Engineer: The problem at this site is mixed chemistry. Greasy side chains sit in a narrow strip on two helices, ringed by arginines, a lysine and a few acids. A binder has to fill the strip without burying charge, and still answer the charges around it. The target is the ribonuclease VapC42 from Mycobacterium tuberculosis, a toxin of the VapBC toxin-antitoxin family, and the binder is a 79-residue helical minibinder.
Target sequence: MIVDTSAIVAIVSGESGAQVLKEALERSPNSRMSAPNYVELCAIMQRRDRPEISRLVDRLLDDYGIQVEAVDADQARVAAQAYRDYGRGSGHPARLNLGDTYSYALAQVTGEPLLFRGDDFTHTDIRPACT
Starting binder, the first template: SYRAIFARLDSEEERRQALARFGDYADLLEYLLELEEEAGDPDDDSPEAREAREEMEFVEELMVALDEVMRERRARAAA
How does the template sit, and how far can we trust the picture?

Analyst: Every structure and every binding effect here is computed, not measured, so read each one as a prediction. In the model, the binder's third helix lays Leu28, Leu29 and Leu33 against the target's Val12, Leu56 and Val57, with Tyr25 over the target's Arg59, Leu60 and Asp63. Binder acids pair with target bases: Asp24 and Asp27 with Lys22, Glu36 with Arg47, and, from the fourth helix, Glu60 with Arg55 and Asp67 with Arg59.

Engineer: Start on the fourth helix with M63L. What does this mutation do?

Analyst: Predicted affinity is far lower, so the template stays. Met63 packs on the target's Arg55 and Leu56, while the model can't place Leu63 with confidence. Both side chains are greasy, so polarity isn't the issue; perhaps the branched leucine fits less well than the slim, flexible methionine.

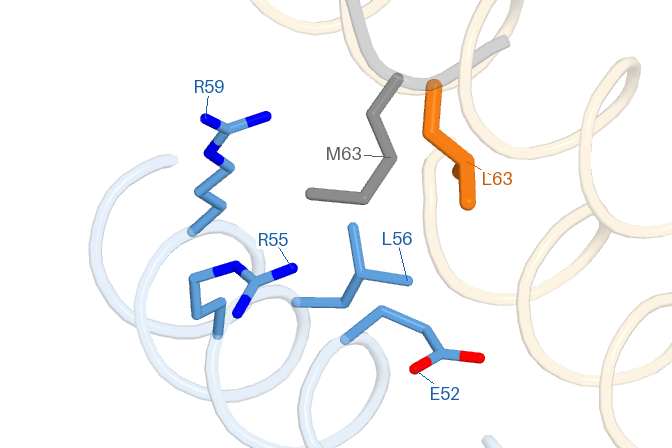
Close-up of M63L, with the old side chain in gray, the new one in orange and the target's Glu52, Arg55, Leu56 and Arg59 in blue. These views use one predicted model apiece and draw its polar contacts as dashes; the discussion ignores those that don't recur across predictions.

Engineer: Next is a pair on the third helix, L28F + L29E.

Analyst: The candidate is much less likely to bind, by the model, and is dropped. Leu28 sits on the target's Leu56, and Leu29 on Val12, Leu56 and Val57. Neither replacement gets a reliable position. A charged Glu29 facing three greasy residues is a likely problem, but the pair can't show how much Phe28 contributes.

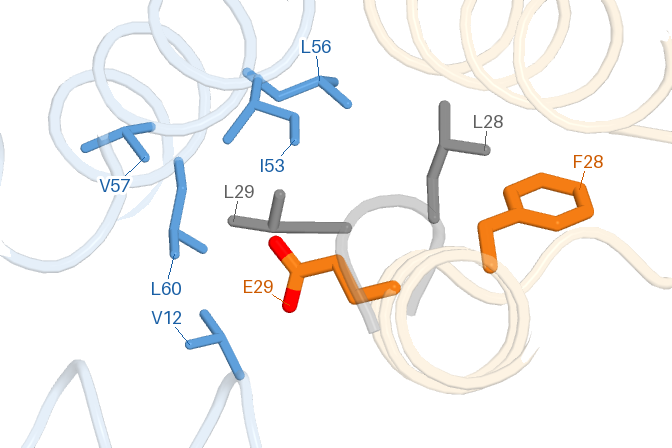
Close-up of L28F + L29E laid onto the earlier design's pose, with the target's Val12, Ile53, Leu56, Val57 and Leu60.

Engineer: One turn further along that helix, E30L swaps an acid for a greasy side chain.

Analyst: It is predicted to diminish binding, and the template is unchanged. Glu30 rests against the target's Val12, so leucine looks reasonable on paper, yet the model has no dependable pose for it. The contacts don't say why.

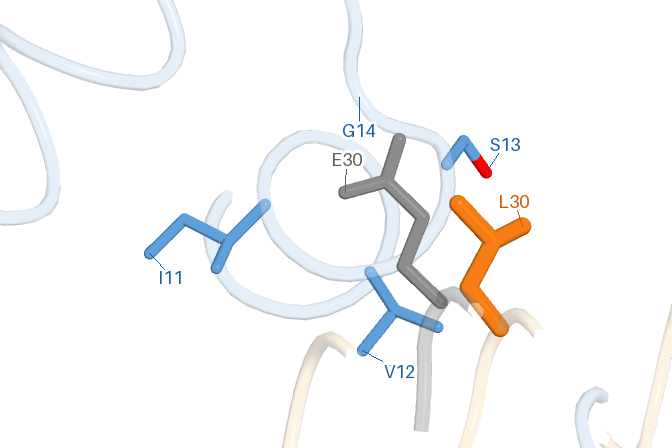
Close-up of E30L, with the target's Ile11, Val12, Ser13 and Gly14.

Engineer: What about L28V + E60N, one mutation on each helix?

Analyst: Predicted affinity is lower, and neither mutation is kept. Leu28 covers the target's Leu56, and Glu60 forms a salt bridge with the target's Arg55. Asn60 has no charge to offer that arginine, and Val28 is smaller than leucine. Either could hurt; with the pose uncertain, the blame can't be divided.

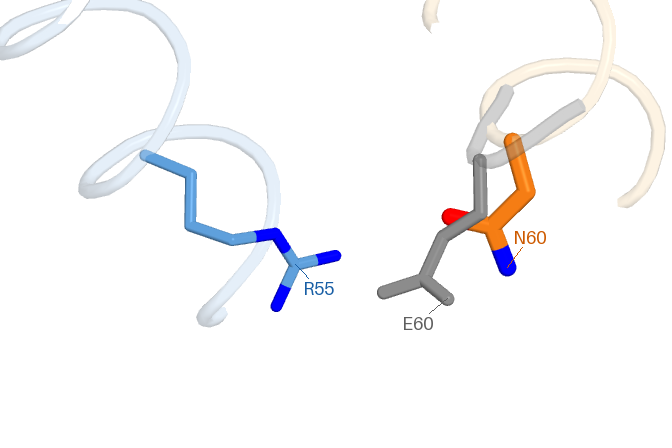
Close-up of E60N, with the target's Arg55.

Engineer: Then E30H + D67E.

Analyst: Binding is predicted to weaken greatly, so the template stands. Glu30 touches the target's Val12, and Asp67 both packs on and pairs with the target's Arg59. Glu67 keeps the negative charge but is longer, which may upset a close pairing. His30 is an equally possible culprit, as neither new side chain is placed confidently.

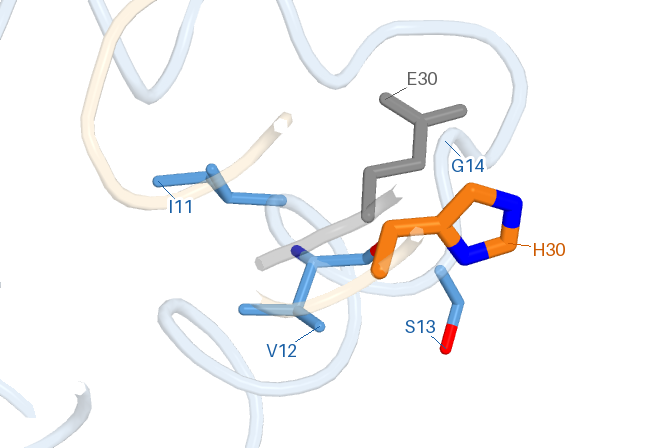
Close-up of E30H, with the target's Ile11, Val12, Ser13 and Gly14.

Engineer: Now L32K + M56I, again spanning both helices.

Analyst: By the model, this candidate is far less likely to bind, and it goes no further. Leu32 only grazes the target's Glu52 and Leu56, while Met56 packs on the target's Arg50. Lys32 brings a charge next to greasy Leu56, which may be costly, but the two mutations aren't separated and the pose is unreliable.

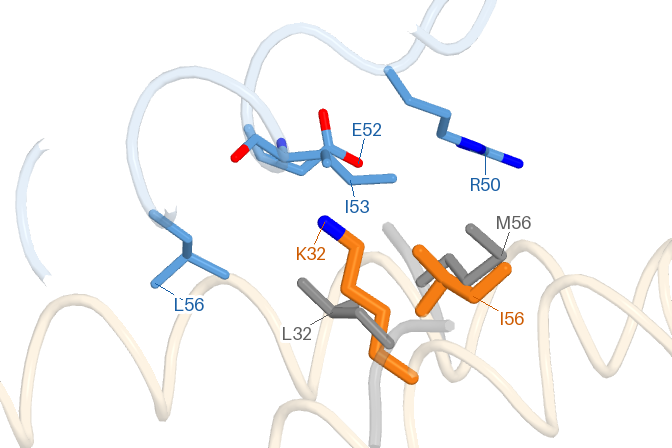
Close-up of L32K + M56I laid onto the earlier design's pose, with the target's Arg50, Glu52, Ile53 and Leu56.

Engineer: A triple on the third helix: L32V + L33P + E36H.

Analyst: Predicted affinity drops sharply, and the template remains. Leu33 packs on the target's Val12, and Glu36 pairs with the target's Arg47. Proline in the middle of a helix tends to break it, so Pro33 is a strong suspect, though His36 also gives up a negative charge. No trustworthy pose emerges.

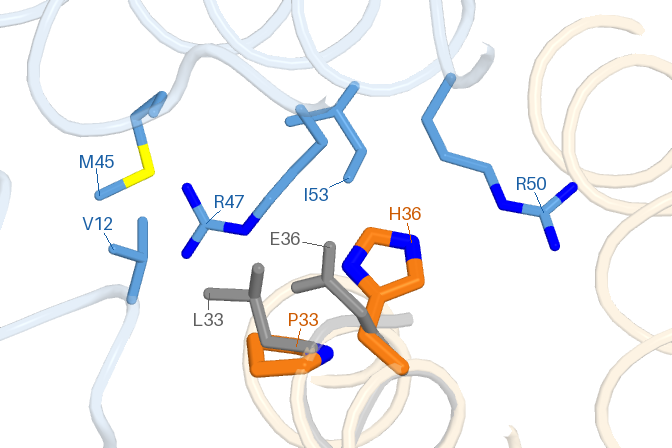
Close-up of L33P and E36H laid onto the earlier design's pose, with the target's Val12, Met45, Arg47, Arg50 and Ile53.

Engineer: D27E + L33I + D67E looks conservative: two acids lengthened, one leucine reshaped.

Analyst: Even so, it is predicted to diminish binding severely, and nothing is carried forward. Asp27 pairs with the target's Lys22, Asp67 with its Arg59, and Leu33 covers its Val12. Charge and greasiness are all preserved, so side-chain length or shape may be what matters, but the model settles on no pose that would show where.

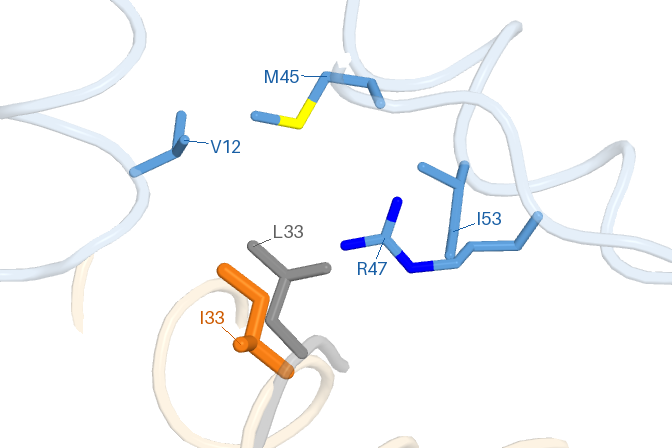
Close-up of L33I laid onto the earlier design's pose, with the target's Val12, Met45, Arg47 and Ile53.

Engineer: E30Q + K60 in place of glutamate, so E30Q + E60K?

Analyst: Predicted affinity is higher, and both mutations enter the template. Gln30 keeps the contact with the target's Val12 without a charge. Lys60 gives up the salt bridge to the target's Arg55 and makes one with its Glu52 instead. Glu36, itself unchanged, now packs on the target's Arg48 and hydrogen-bonds to its backbone. Swapping one charge partner for another may be tolerable here, but the gain belongs to the pair.

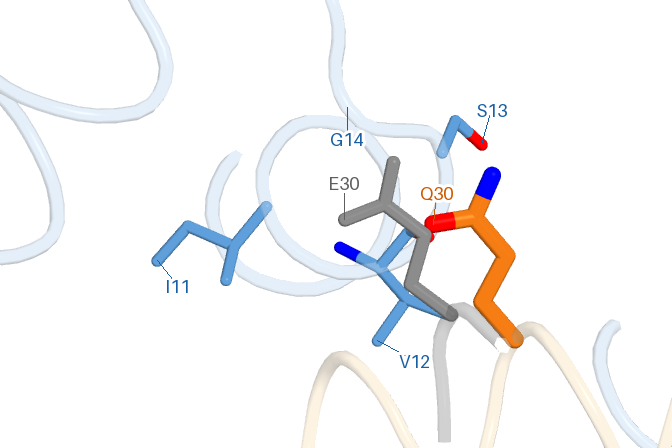
Close-up of E30Q, with the target's Ile11, Val12, Ser13 and Gly14.

Engineer: On that new template, try D24M + L33A.

Analyst: The candidate is far less likely to bind, by the model, and is set aside. Asp24 pairs with the target's Lys22, and Leu33 now packs on the target's Met45 and Ile53. Met24 can't form a salt bridge, and Ala33 has little surface to cover two greasy residues. Both losses are plausible causes, with no confident pose to weigh them.

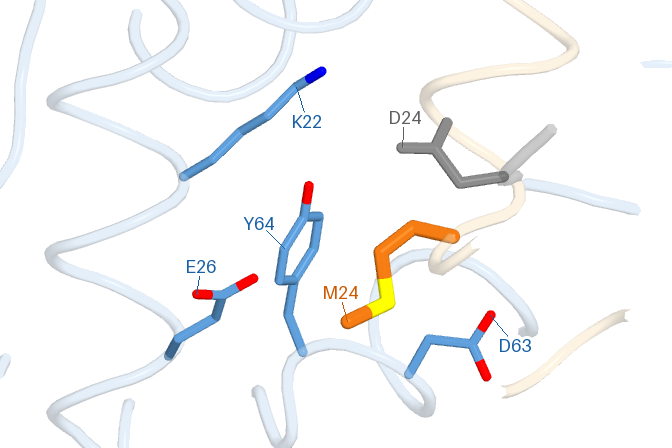
Close-up of D24M, with the target's Lys22, Glu26, Asp63 and Tyr64.

Engineer: And Y25L + L32K + L33F?

Analyst: Binding is predicted to suffer badly, so the template holds. Tyr25 lies on the target's Arg59, Leu60 and Asp63; Leu32 now covers Glu52, Ile53 and Leu56; Leu33 covers Met45 and Ile53. Leu25 removes an aromatic ring and Lys32 puts a charge among greasy neighbors. The triple can't rank those suspects, and its pose is unresolved.

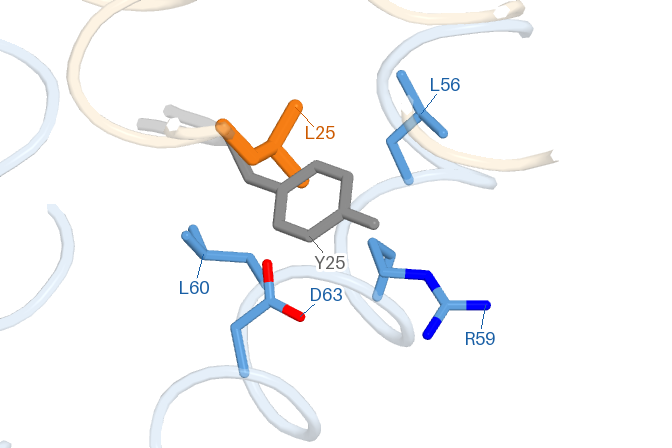
Close-up of Y25L, with the target's Leu56, Arg59, Leu60 and Asp63.

Engineer: Isolate that position with Y25F, which removes only the hydroxyl.

Analyst: Predicted affinity is lower, and Tyr25 stays. Locally, the ring holds on to the target's Arg59, Leu60 and Asp63 and even adds Leu56. The losses are elsewhere: binder Glu36 no longer touches the target's Arg48 or bonds to its backbone, and Leu32 lets go of Leu56. Those losses may outweigh the extra ring contact.

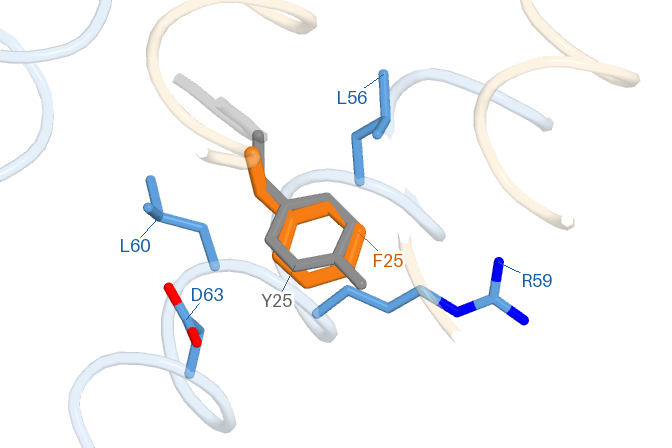
Close-up of Y25F, with the target's Leu56, Arg59, Leu60 and Asp63.

Engineer: Does Y25F fare differently in company, as Y25F + E36D + K60D?

Analyst: Yes: this candidate is predicted to boost binding, and all three mutations join the template. Phe25 makes the same contacts as before. Asp36 forms salt bridges with the target's Arg48 and Arg50, and its backbone hydrogen-bonds to Arg48. Asp60 returns to a salt bridge with the target's Arg55. More acid facing arginine is the likely benefit, though no single mutation can claim it. One blemish is that binder Arg53 now sits near the target's Arg50, like charge to like.

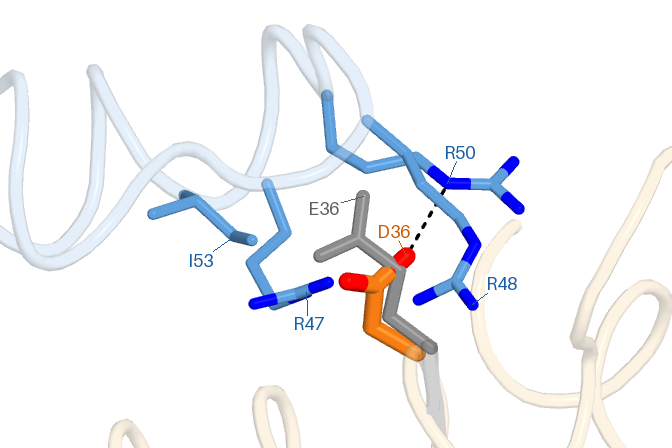
Close-up of E36D, with the target's Arg47, Arg48, Arg50 and Ile53.

Engineer: What of R21Q, in a binder loop?

Analyst: Predicted affinity is essentially unchanged, so the mutation isn't adopted. Neither Arg21 nor Gln21 makes a lasting contact with the target, which fits the flat result. Gln30 regains its contact with the target's Val12, with no visible payoff.

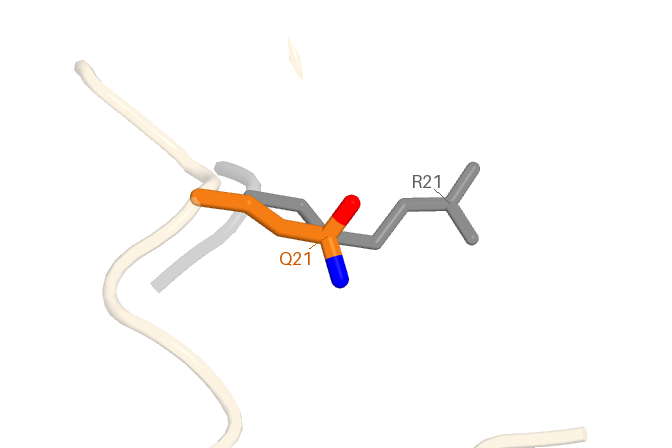
Close-up of R21Q, with no target residue close enough to be drawn.

Engineer: Then E57Y, on the fourth helix?

Analyst: It is less likely to bind, by the model, and Glu57 remains. Glu57 has no steady contact with the target, and Tyr57 manages only a glancing one with Glu52. Nothing in the contacts accounts for the loss; a bulky ring simply earns little there.

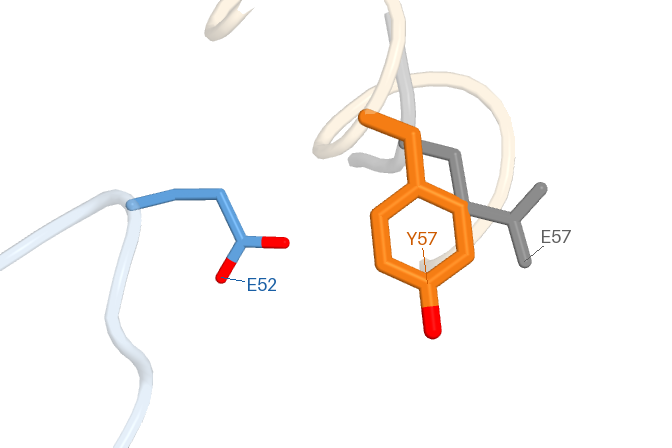
Close-up of E57Y, with the target's Glu52.

Engineer: Back to the third helix: L28F + Q30T + D36N.

Analyst: The candidate is predicted to diminish binding, and the template is kept. Phe28 still covers the target's Leu56, and Thr30's side chain hydrogen-bonds to the backbone of Val12. Asn36, however, has no charge, so the salt bridges to the target's Arg48 and Arg50 disappear, leaving a hydrogen bond to Arg50. That is the clearest loss, though the three mutations come together.

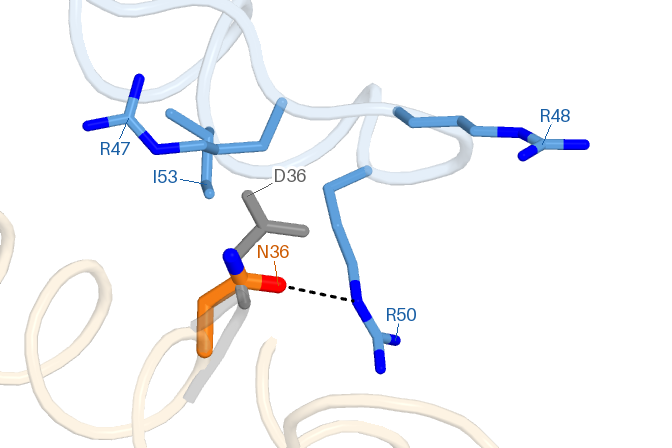
Close-up of D36N, with the target's Arg47, Arg48, Arg50 and Ile53.

Engineer: L28G tests that leucine alone.

Analyst: Predicted affinity falls a long way, and Leu28 stays. Gly28, with no side chain, barely reaches the target's Leu56. Other contacts go too: Asp24's hydrogen bond to the target's Tyr64, Ala26's packing on Leu60 and Met63's on Arg59. The lost greasy bulk probably matters.

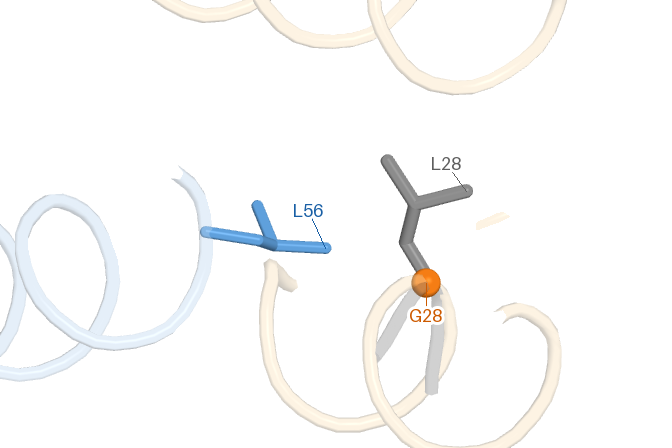
Close-up of L28G, with the target's Leu56.

Engineer: And L29Y + A39E + M63F?

Analyst: Much weaker binding is predicted, and the template is untouched. Leu29 packs on the target's Val12 and Leu56, Met63 on Arg55, Leu56 and Arg59, and Ala39 just brushes Arg50. Two bulky rings may not fit where slimmer side chains sit, but no reliable pose confirms it or clears Glu39.

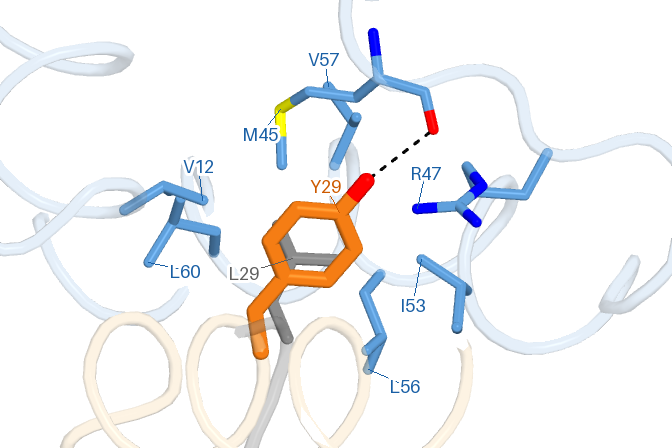
Close-up of L29Y, with the target's Val12, Met45, Arg47, Ile53, Leu56, Val57 and Leu60.

Engineer: M56I appeared earlier beside L32K. What does it do alone?

Analyst: Alone, on this template, it is predicted to boost binding, and it is carried forward. Met56 packs on the target's Arg50; Ile56 does that and also reaches Glu52. The extra contact may explain the gain. It also shifts suspicion for the earlier pair toward Lys32, though the template was different then.

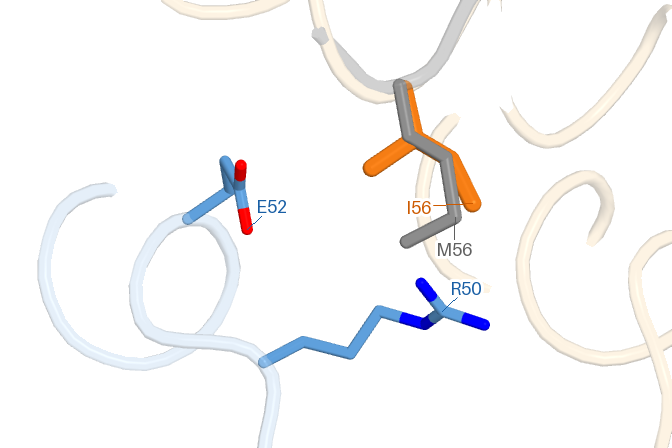
Close-up of M56I, with the target's Arg50 and Glu52.

Engineer: So which design ends up best?

Analyst: This last one, carrying Y25F, E30Q, E36D, M56I and E60D relative to the start. Its predicted affinity is far higher than the starting binder's, and its modeled interface is confident.
Final binder: SYRAIFARLDSEEERRQALARFGDFADLLQYLLELDEEAGDPDDDSPEAREAREEIEFVDELMVALDEVMRERRARAAA

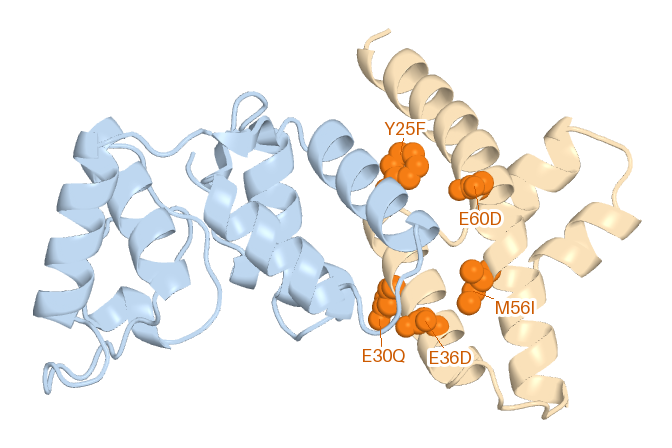
The whole final complex, with the target in pale blue, the binder in pale orange and the side chains that differ from the start as orange spheres.

Engineer: What does this target want from a binder?

Analyst: The predictions favor a greasy core on the third helix. Leu28, Leu29, Leu32 and Leu33 cover the target's Val12, Met45, Ile53, Leu56 and Val57. Only L28G is tested alone, and it costs a lot; every other change at these four positions comes in a losing combination. Position 25 favors an aromatic ring, but Phe25 helps only alongside Asp36 and Asp60, and loses on its own in an earlier template.

Around the core, they favor acids facing bases: Asp24 and Asp27 for Lys22, Asp36 for Arg48 and Arg50, Asp60 for Arg55, Asp67 for Arg59. Position 60 is flexible, since Lys60 also appears in a winning pair through Glu52. Position 30 suits uncharged, polar glutamine, while leucine there loses. On the fourth helix, Met63 is best left alone, and Ile56 is favored over methionine.

What to avoid is a charge dropped into the greasy strip, a proline within the helix, or a lost acid opposite an arginine, though these warnings rest on combined mutations. Lengthening Asp67 to glutamate also appears only in losing sets. Binder Arg53, still close to the target's Arg50, is a remaining weak spot that no candidate tests.